Biochemist: This site on archaeal ribonuclease P protein component 3 mixes exposed hydrophobic side chains with aspartates and arginines. How does a helical minibinder cover the greasy part while accommodating the charges?

The target is: MDFNIISAKNPSDINKSVKNGYFNIVIGGNEEINRRALENKNIQLLLDPETNDEDFMHSRNSGLNQVLAKLAKKNNAAIGFSINRLLKISNEERTDLLGKIMQNIMLCNKYKVKMYIINFINNDLDKRNINDLKDLGLTLGMLPGKFEILELKNE

The starting binder is: MSEEERKKEMEEIAKSYLILAKKIAKRYKKYGRLPEYVKETIKRFLKFIEKYLKLGGEQEELWELVRE

Folding the sequences together gives this model.
């Protein structure tokens, strides 16, 4: 499968970066980018939508909401969560991120939005045990048969 | 990356789940009983935690909250 990673600093550049015929993935983490990605029917997946907003009462800002989840379903967009992001941060940061991911997964379950767990690899040595990745998804609250594992090569 | 390094990564994630499970349990404990969906959440965490970590009893308090 040909995939295209879009890491736009300016939300207006998302549409210009779409490659026709590719599986287009937008890296999220900003409310405007998340919304712009889900508005574009040519984007198949919004990756890592959880926000780092310093408006702390952290429960208010998981990165998705009811409006965005409905939009994702309407446009047949999926939501993805990378294990790579989880592994690069401290235990305290990871605990907070897991909570935000779980909240976003609850929204996706409610509105029947397709989900992925993604592992980015540089070579075959970076591949992980698929059952470990499935266990992670189920532990986060994903439902059997309602998410898939993708291992994507960085190139 | 070695198999040992991958195993340690899963251990670190499990440590974060343990912290999260404790936060969730503390948040709801003052109401006497946990909602069923919270119990199911903590059960999922405990199964993951025990798969990747060996704990000497710290998780038993959490199990007691969710087995009933």
């Amino acid at each position: 499968m040909d995939f295209n990673i879009i890491s736009a600093k300016n939300p207006s550049d998302i549409n210009k970066s779409v490659k026709n015929g590719y599986f287009n993935i937008v890296i999220g983490g900003n409310e405007e980018i998340n919304r712009r990605a889900l508005e574009n029917k040519n984007i198949q997946l919004l990756l890592d939508p959880e926000t780092n907003d310093e408006d702390f009462m952290h429960s208010r800002n998981s990165g998705l909401n009811q409006v965005l989840a409905k939009l994702a379903k309407k446009n047949n967009a999926a939501i993805g969560f990378s294990i790579n992001r989880l592994l690069k941060i401290s235990n305290e940061e990871r605990t907070d991120l897991l909570g935000k991911i779980m909240q976003n997964i609850m929204l996706c379950n409610k509105y029947k939005v397709k989900m992925y767990i993604i592992n980015f690899i540089n070579n075959d040595l970076d591949k992980r045990n698929i059952n470990d990745l499935k266990d992670l998804g189920l532990t986060l609250g994903m439902l059997p048969g309602k998410f898939e594992i993708l291992e994507l090569k960085n190139e | 990356m070695s198999e040992e390094e991958r195993k340690k990564e899963m251990e670190e994630i499990a440590k974060s789940y343990l912290i999260l499970a404790k936060k969730i349990a503390k948040r709801y404990k003052k109401y006497g009983r946990l909602p069923e969906y919270v119990k199911e959440t903590i059960k999922r965490f405990l199964k993951f935690i025990e798969k990747y970590l060996k704990l000497g009893g710290e998780q038993e308090e959490l199990w007691e909250l969710v087995r009933e």

Structural biologist: Two binder helices share that job. Every structure and effect here is computed by comparing predicted interfaces, not measured.

Biochemist: The first step is R6N/F45R. Binder Arg6 hydrogen-bonds to the backbone of target Leu125 and Lys127, while Phe45 rests on target Met102 and Thr139.

Structural biologist: The modelled interface deteriorates sharply. Asn6 bonds to target Asp132 instead, and Arg45 keeps only Met102. A charge may suit that patch poorly, but this pair cannot separate the causes.

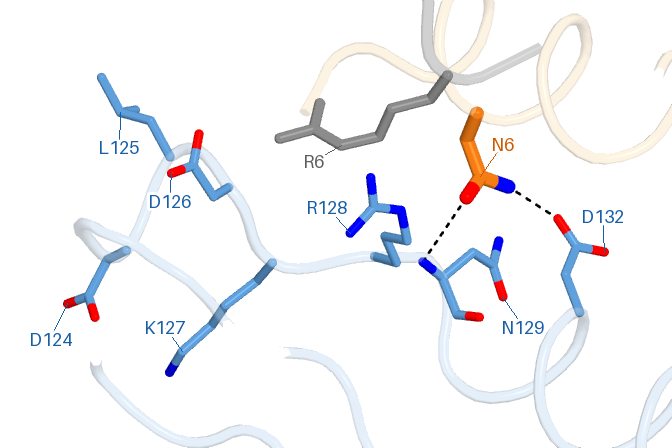
R6N near target Leu125, Lys127 and Asp132, with the old side chain gray, the new orange and target residues blue. Each close-up shows one of several predicted models, with close polar atoms joined by dashes; the text goes by what most predictions agree on, which may be fewer bonds.

Biochemist: What about Y17F/F45M? Binder Tyr17 lies against target Leu98, Leu136, Thr139 and Leu140, beside the patch under Phe45.

Structural biologist: It deteriorates severely, and the binder has no reliable placement. Losing the ring at 45 could matter, though either mutation might contribute.

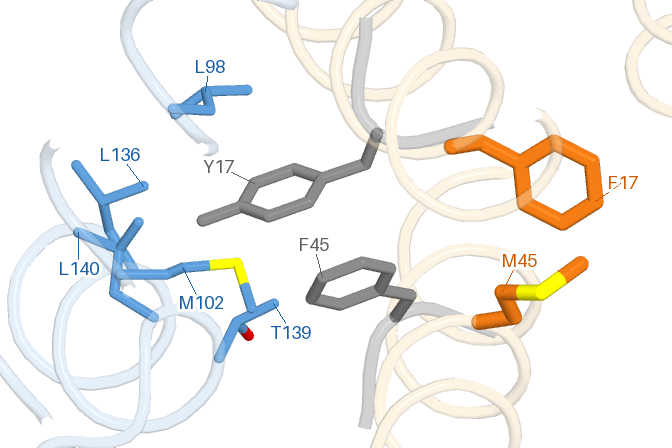
Y17F/F45M with target Leu98, Met102, Leu136, Thr139 and Leu140.

Biochemist: And Y31L, where the tyrosine makes no consistent target contact?

Structural biologist: The modelled interface is essentially unchanged. Leucine makes none either, so the starting design remains the current lead.

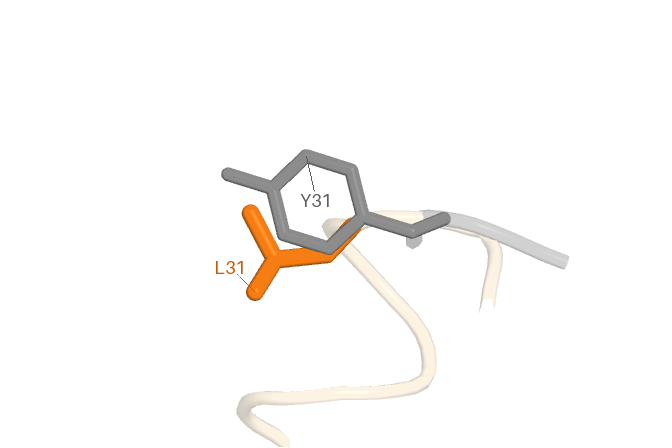
Y31L, with no target residue close enough to draw.

Biochemist: Next is E12Y/R44L. Binder Glu12 hydrogen-bonds to target Asn91 and, through its backbone, Arg94. Arg44 bonds to the backbone of target Leu138 and Thr139.

Structural biologist: A large deterioration follows. Tyr12 keeps only the backbone bond, and Leu44 just grazes its former partners. Leucine's side chain cannot donate hydrogen bonds to carbonyls, a plausible but unisolated cause.

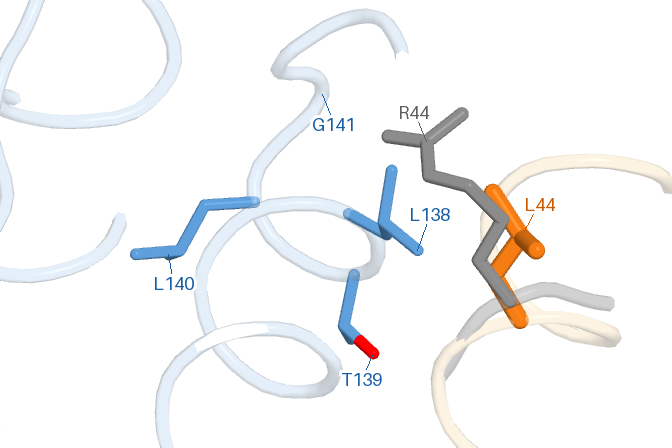
R44L beside target Leu138 and Thr139.

Biochemist: What does E12D do, shortening that same glutamate near target Asn91 and Arg94?

Structural biologist: The modelled interface improves, making this the current lead. Asp12 keeps the backbone bond to Arg94 but drops Asn91. Binder Ile13 also leaves target Leu87, and Lys23 loses its salt bridge to target Asp96, so the contacts don't explain the gain.

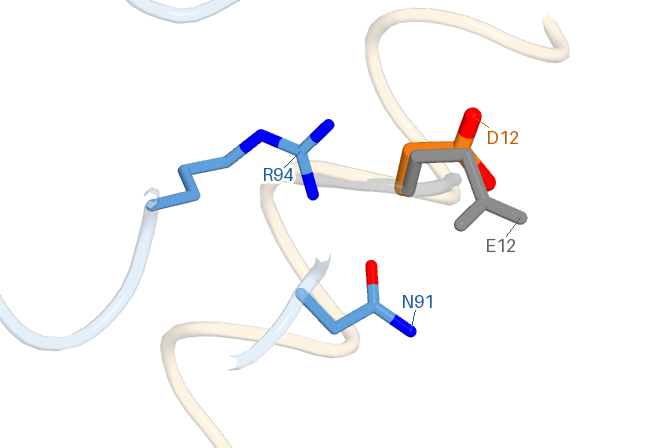
E12D beside target Asn91 and Arg94.

Biochemist: With Asp12 carried forward, how does R27Y fare? The arginine leans on target Met57 and His58.

Structural biologist: There is a steep deterioration, with no dependable binding pose. Perhaps a rigid ring fits this loop less easily than a flexible chain.

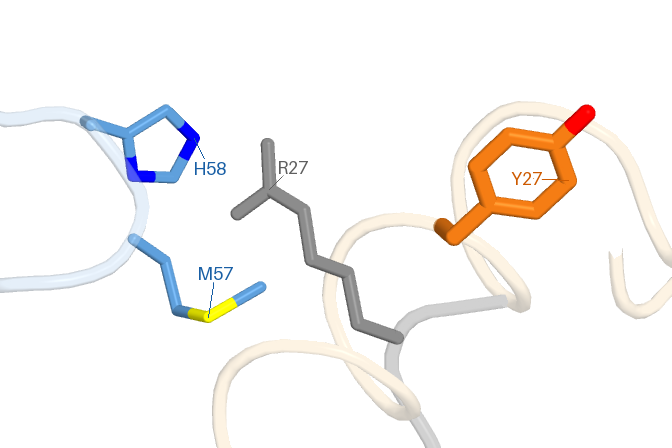
R27Y near target Met57 and His58.

Biochemist: Then E9N. Binder Glu9 touches target Leu87 and forms a salt bridge with target Arg128.

Structural biologist: The modelled interface deteriorates. Asn9 retains Leu87, but the bridge is gone, as is binder Tyr52's hydrogen bond to target Asp135. The lost charge pairing may matter in this background, even though the Ile13 and Lys23 contacts return.

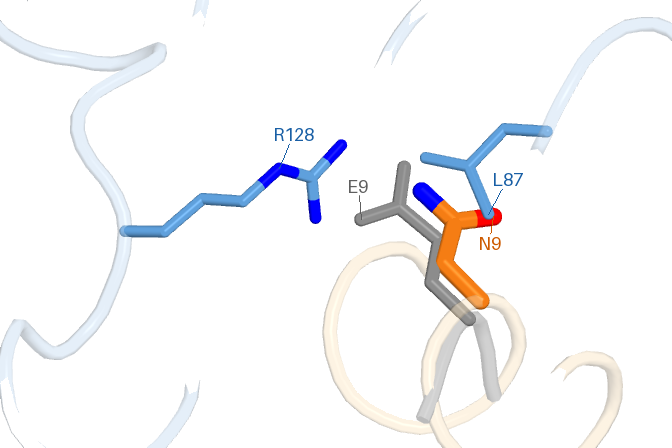
E9N with target Leu87 and Arg128.

Biochemist: How about S16H/K23R? Binder Ser16 hydrogen-bonds with target Asn91, Arg94 and Thr95, while Lys23 now only brushes target Glu92, Thr95 and Asp96.

Structural biologist: This also brings a deterioration. Arg23 bridges to Asp96, but His16 keeps a hydrogen bond only to Thr95, and binder Asp12 loses Arg94. The ring may crowd a spot suited to serine, although the two effects are entangled.

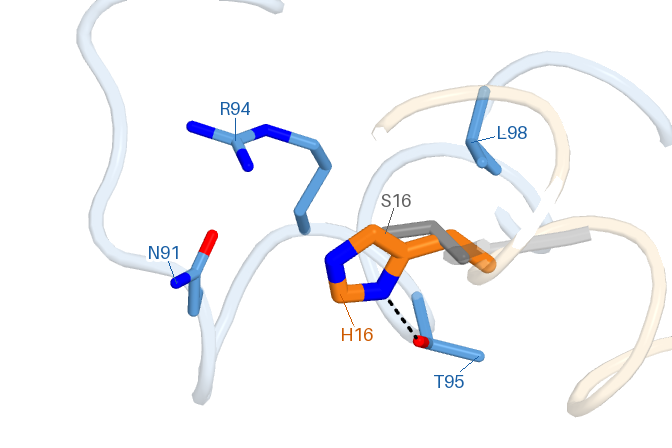
S16H among target Asn91, Arg94 and Thr95.

Biochemist: And I19L, where the isoleucine sits on target Thr95?

Structural biologist: The modelled interface holds level. Leu19 keeps Thr95 and adds target Glu92, so either aliphatic shape seems to serve. The current lead keeps isoleucine.

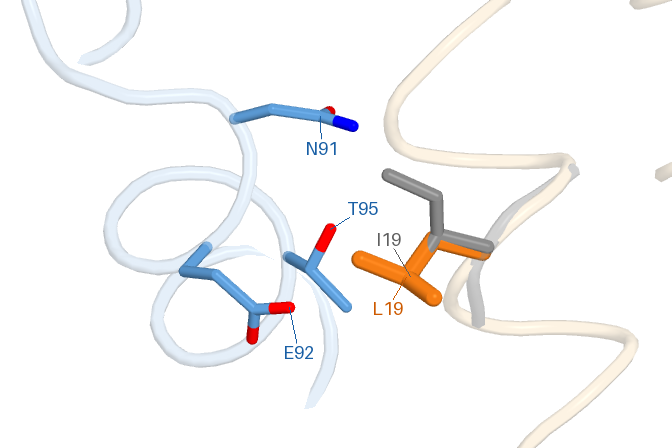
I19L near target Glu92 and Thr95.

Biochemist: Now Y17F/E68Q. In the current lead, Tyr17 contacts target Leu98, Leu136 and Thr139, and the binder's terminal Glu68 has no regular partner.

Structural biologist: Here the modelled interface improves, and both mutations join the current lead. Phe17 adds target Leu140, while Gln68 stays out of contact. Removing a hydroxyl among leucines plausibly helps, though neither mutation appears alone. This also casts suspicion on F45M in the earlier pair.

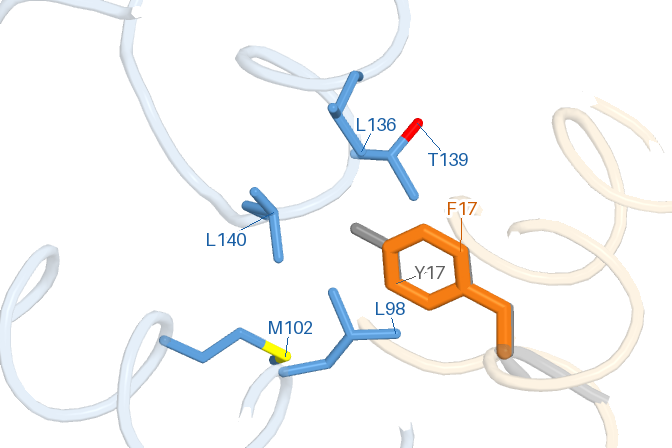
Y17F among target Leu98, Leu136, Thr139 and Leu140.

Biochemist: What of I24T? That isoleucine scarcely reaches target Phe56.

Structural biologist: Nothing much changes. Thr24 has no lasting contact, suggesting that the light touch contributes little.

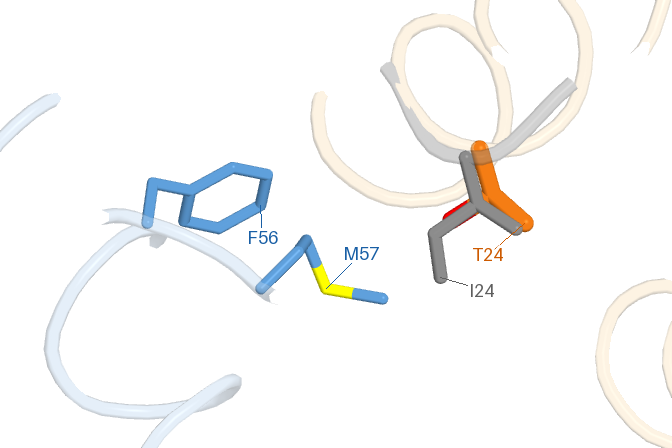
I24T near target Phe56 and Met57.

Biochemist: And F45R by itself, replacing the ring on target Met102 and Thr139?

Structural biologist: The modelled interface deteriorates. Arg45 keeps Met102 but loses Thr139, and binder Ser16 gives up bonds to target Asn91 and Thr95. An uncharged aromatic face probably covers this patch better, consistent with both earlier pairs that removed it.

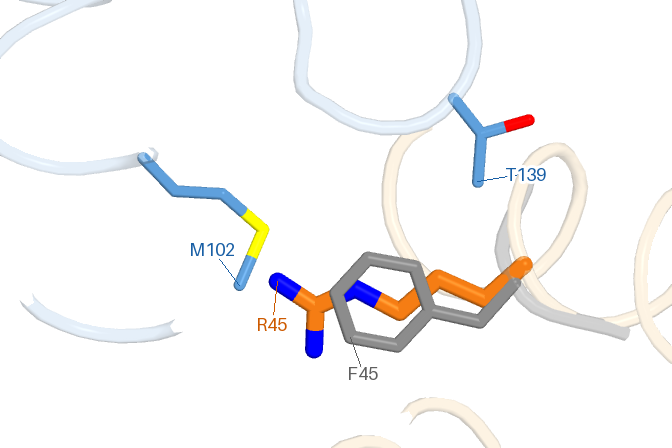
F45R with target Met102 and Thr139.

Biochemist: What happens with R6S, given the arginine's bonds to the backbone of target Leu125 and Lys127?

Structural biologist: The modelled interface stays about the same. Ser6 loses both bonds and merely skims target Asp132, so they appear dispensable.

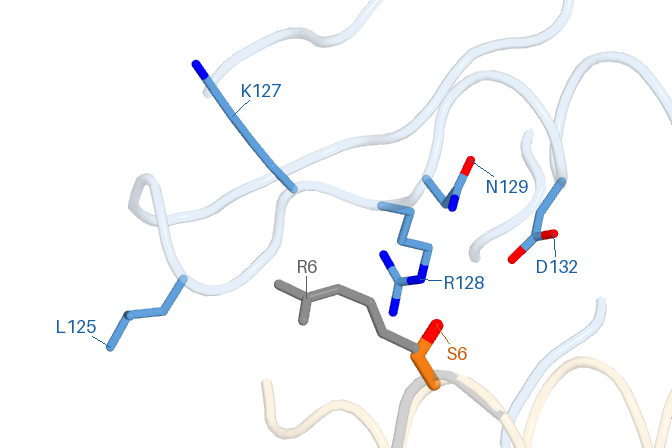
R6S near target Leu125, Lys127 and Asp132.

Biochemist: Take R6K/D12Y, changing that arginine together with the aspartate whose backbone bonds to target Arg94.

Structural biologist: Again there is no appreciable change. Lys6 preserves both backbone bonds and adds target Asp126, while Tyr12 hardly meets Arg94. Tyrosine being tolerated here points toward R44L as the earlier liability, though the backgrounds differ.

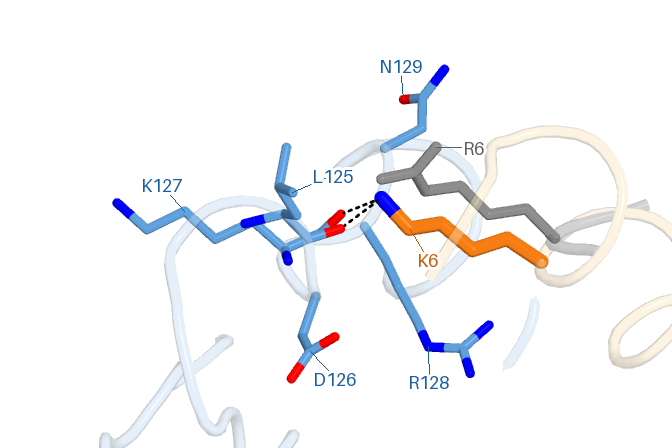
R6K beside target Leu125, Asp126 and Lys127.

Biochemist: And E9N/R27K? Glu9 still contacts target Leu87 and Arg128, and Arg27 rests on target Met57.

Structural biologist: The modelled interface is comparable, so neither is adopted. Asn9 again loses the salt bridge, and Lys27 has no stable contact. The bridge is therefore not always needed, and the contacts don't reveal whether R27K or the newer background makes the difference.

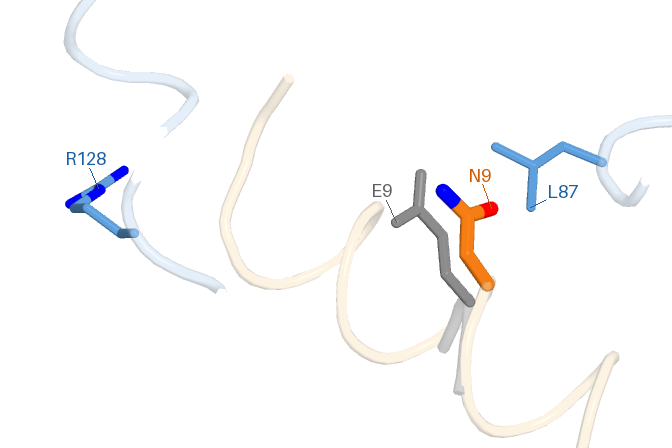
E9N with target Leu87 and Arg128.

Biochemist: What about E9Y/K23V? Besides Glu9's bridge to target Arg128, Lys23 pairs with target Asp96 in the current lead.

Structural biologist: The modelled interface deteriorates. Tyr9 lies on Leu87 and Arg128, Val23 loses contact, and binder Ile13 leaves target Ile83 and Leu87. Losing both bridges or disturbing that packing could be responsible.

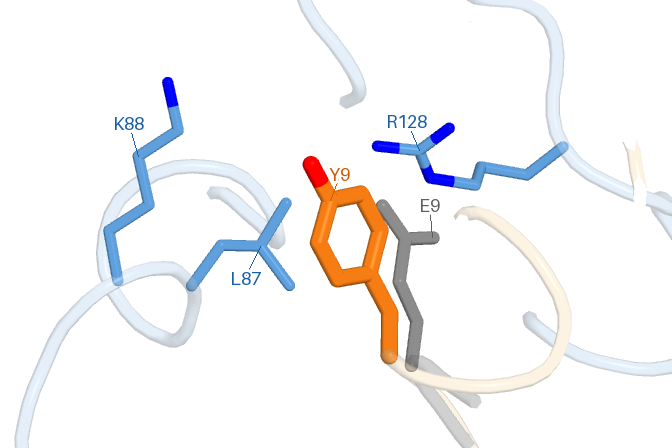
E9Y beside target Leu87 and Arg128.

Biochemist: Which design comes out best overall?

Structural biologist: The one carrying E12D/Y17F/E68Q, whose confidently predicted interface improves on the start: MSEEERKKEMEDIAKSFLILAKKIAKRYKKYGRLPEYVKETIKRFLKFIEKYLKLGGEQEELWELVRQ

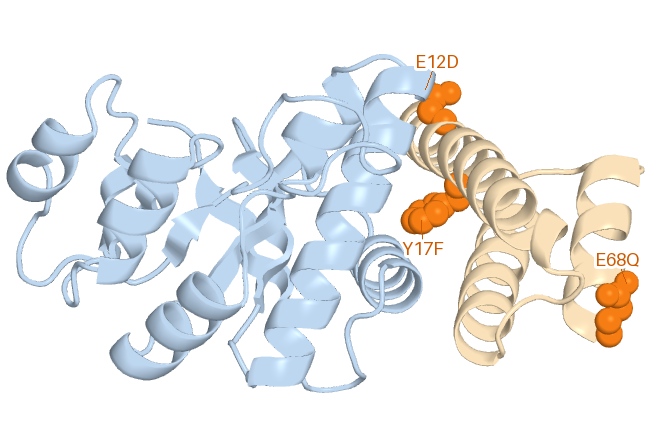
The final complex, with the target pale blue, the binder pale orange and side chains that differ from the start as orange spheres.

Biochemist: So what does this target want from a binder?

Structural biologist: The predictions favor a hydrophobic center, with binder Phe17 on target Leu98, Leu136 and Leu140, and Phe45 on target Met102 and Thr139. Binder Ile13, Leu20 and Phe48 extend that packing, though none is varied.

Around it they favor aspartate over glutamate at binder position 12 and, more tentatively, a small polar Ser16 and a hydrogen-bonding Arg44. Binder Glu9, Lys23 and Lys51 supply complementary charges for target Arg128, Asp96 and Asp135, although individual bridges can be expendable. Binder positions 6, 19, 24 and 31 accept some substitution.

The clearest things to avoid are arginine at 45 and tyrosine at 27. Methionine at 45, histidine at 16, leucine at 44, and tyrosine at 9 combined with valine at 23 are suspect only from paired mutations.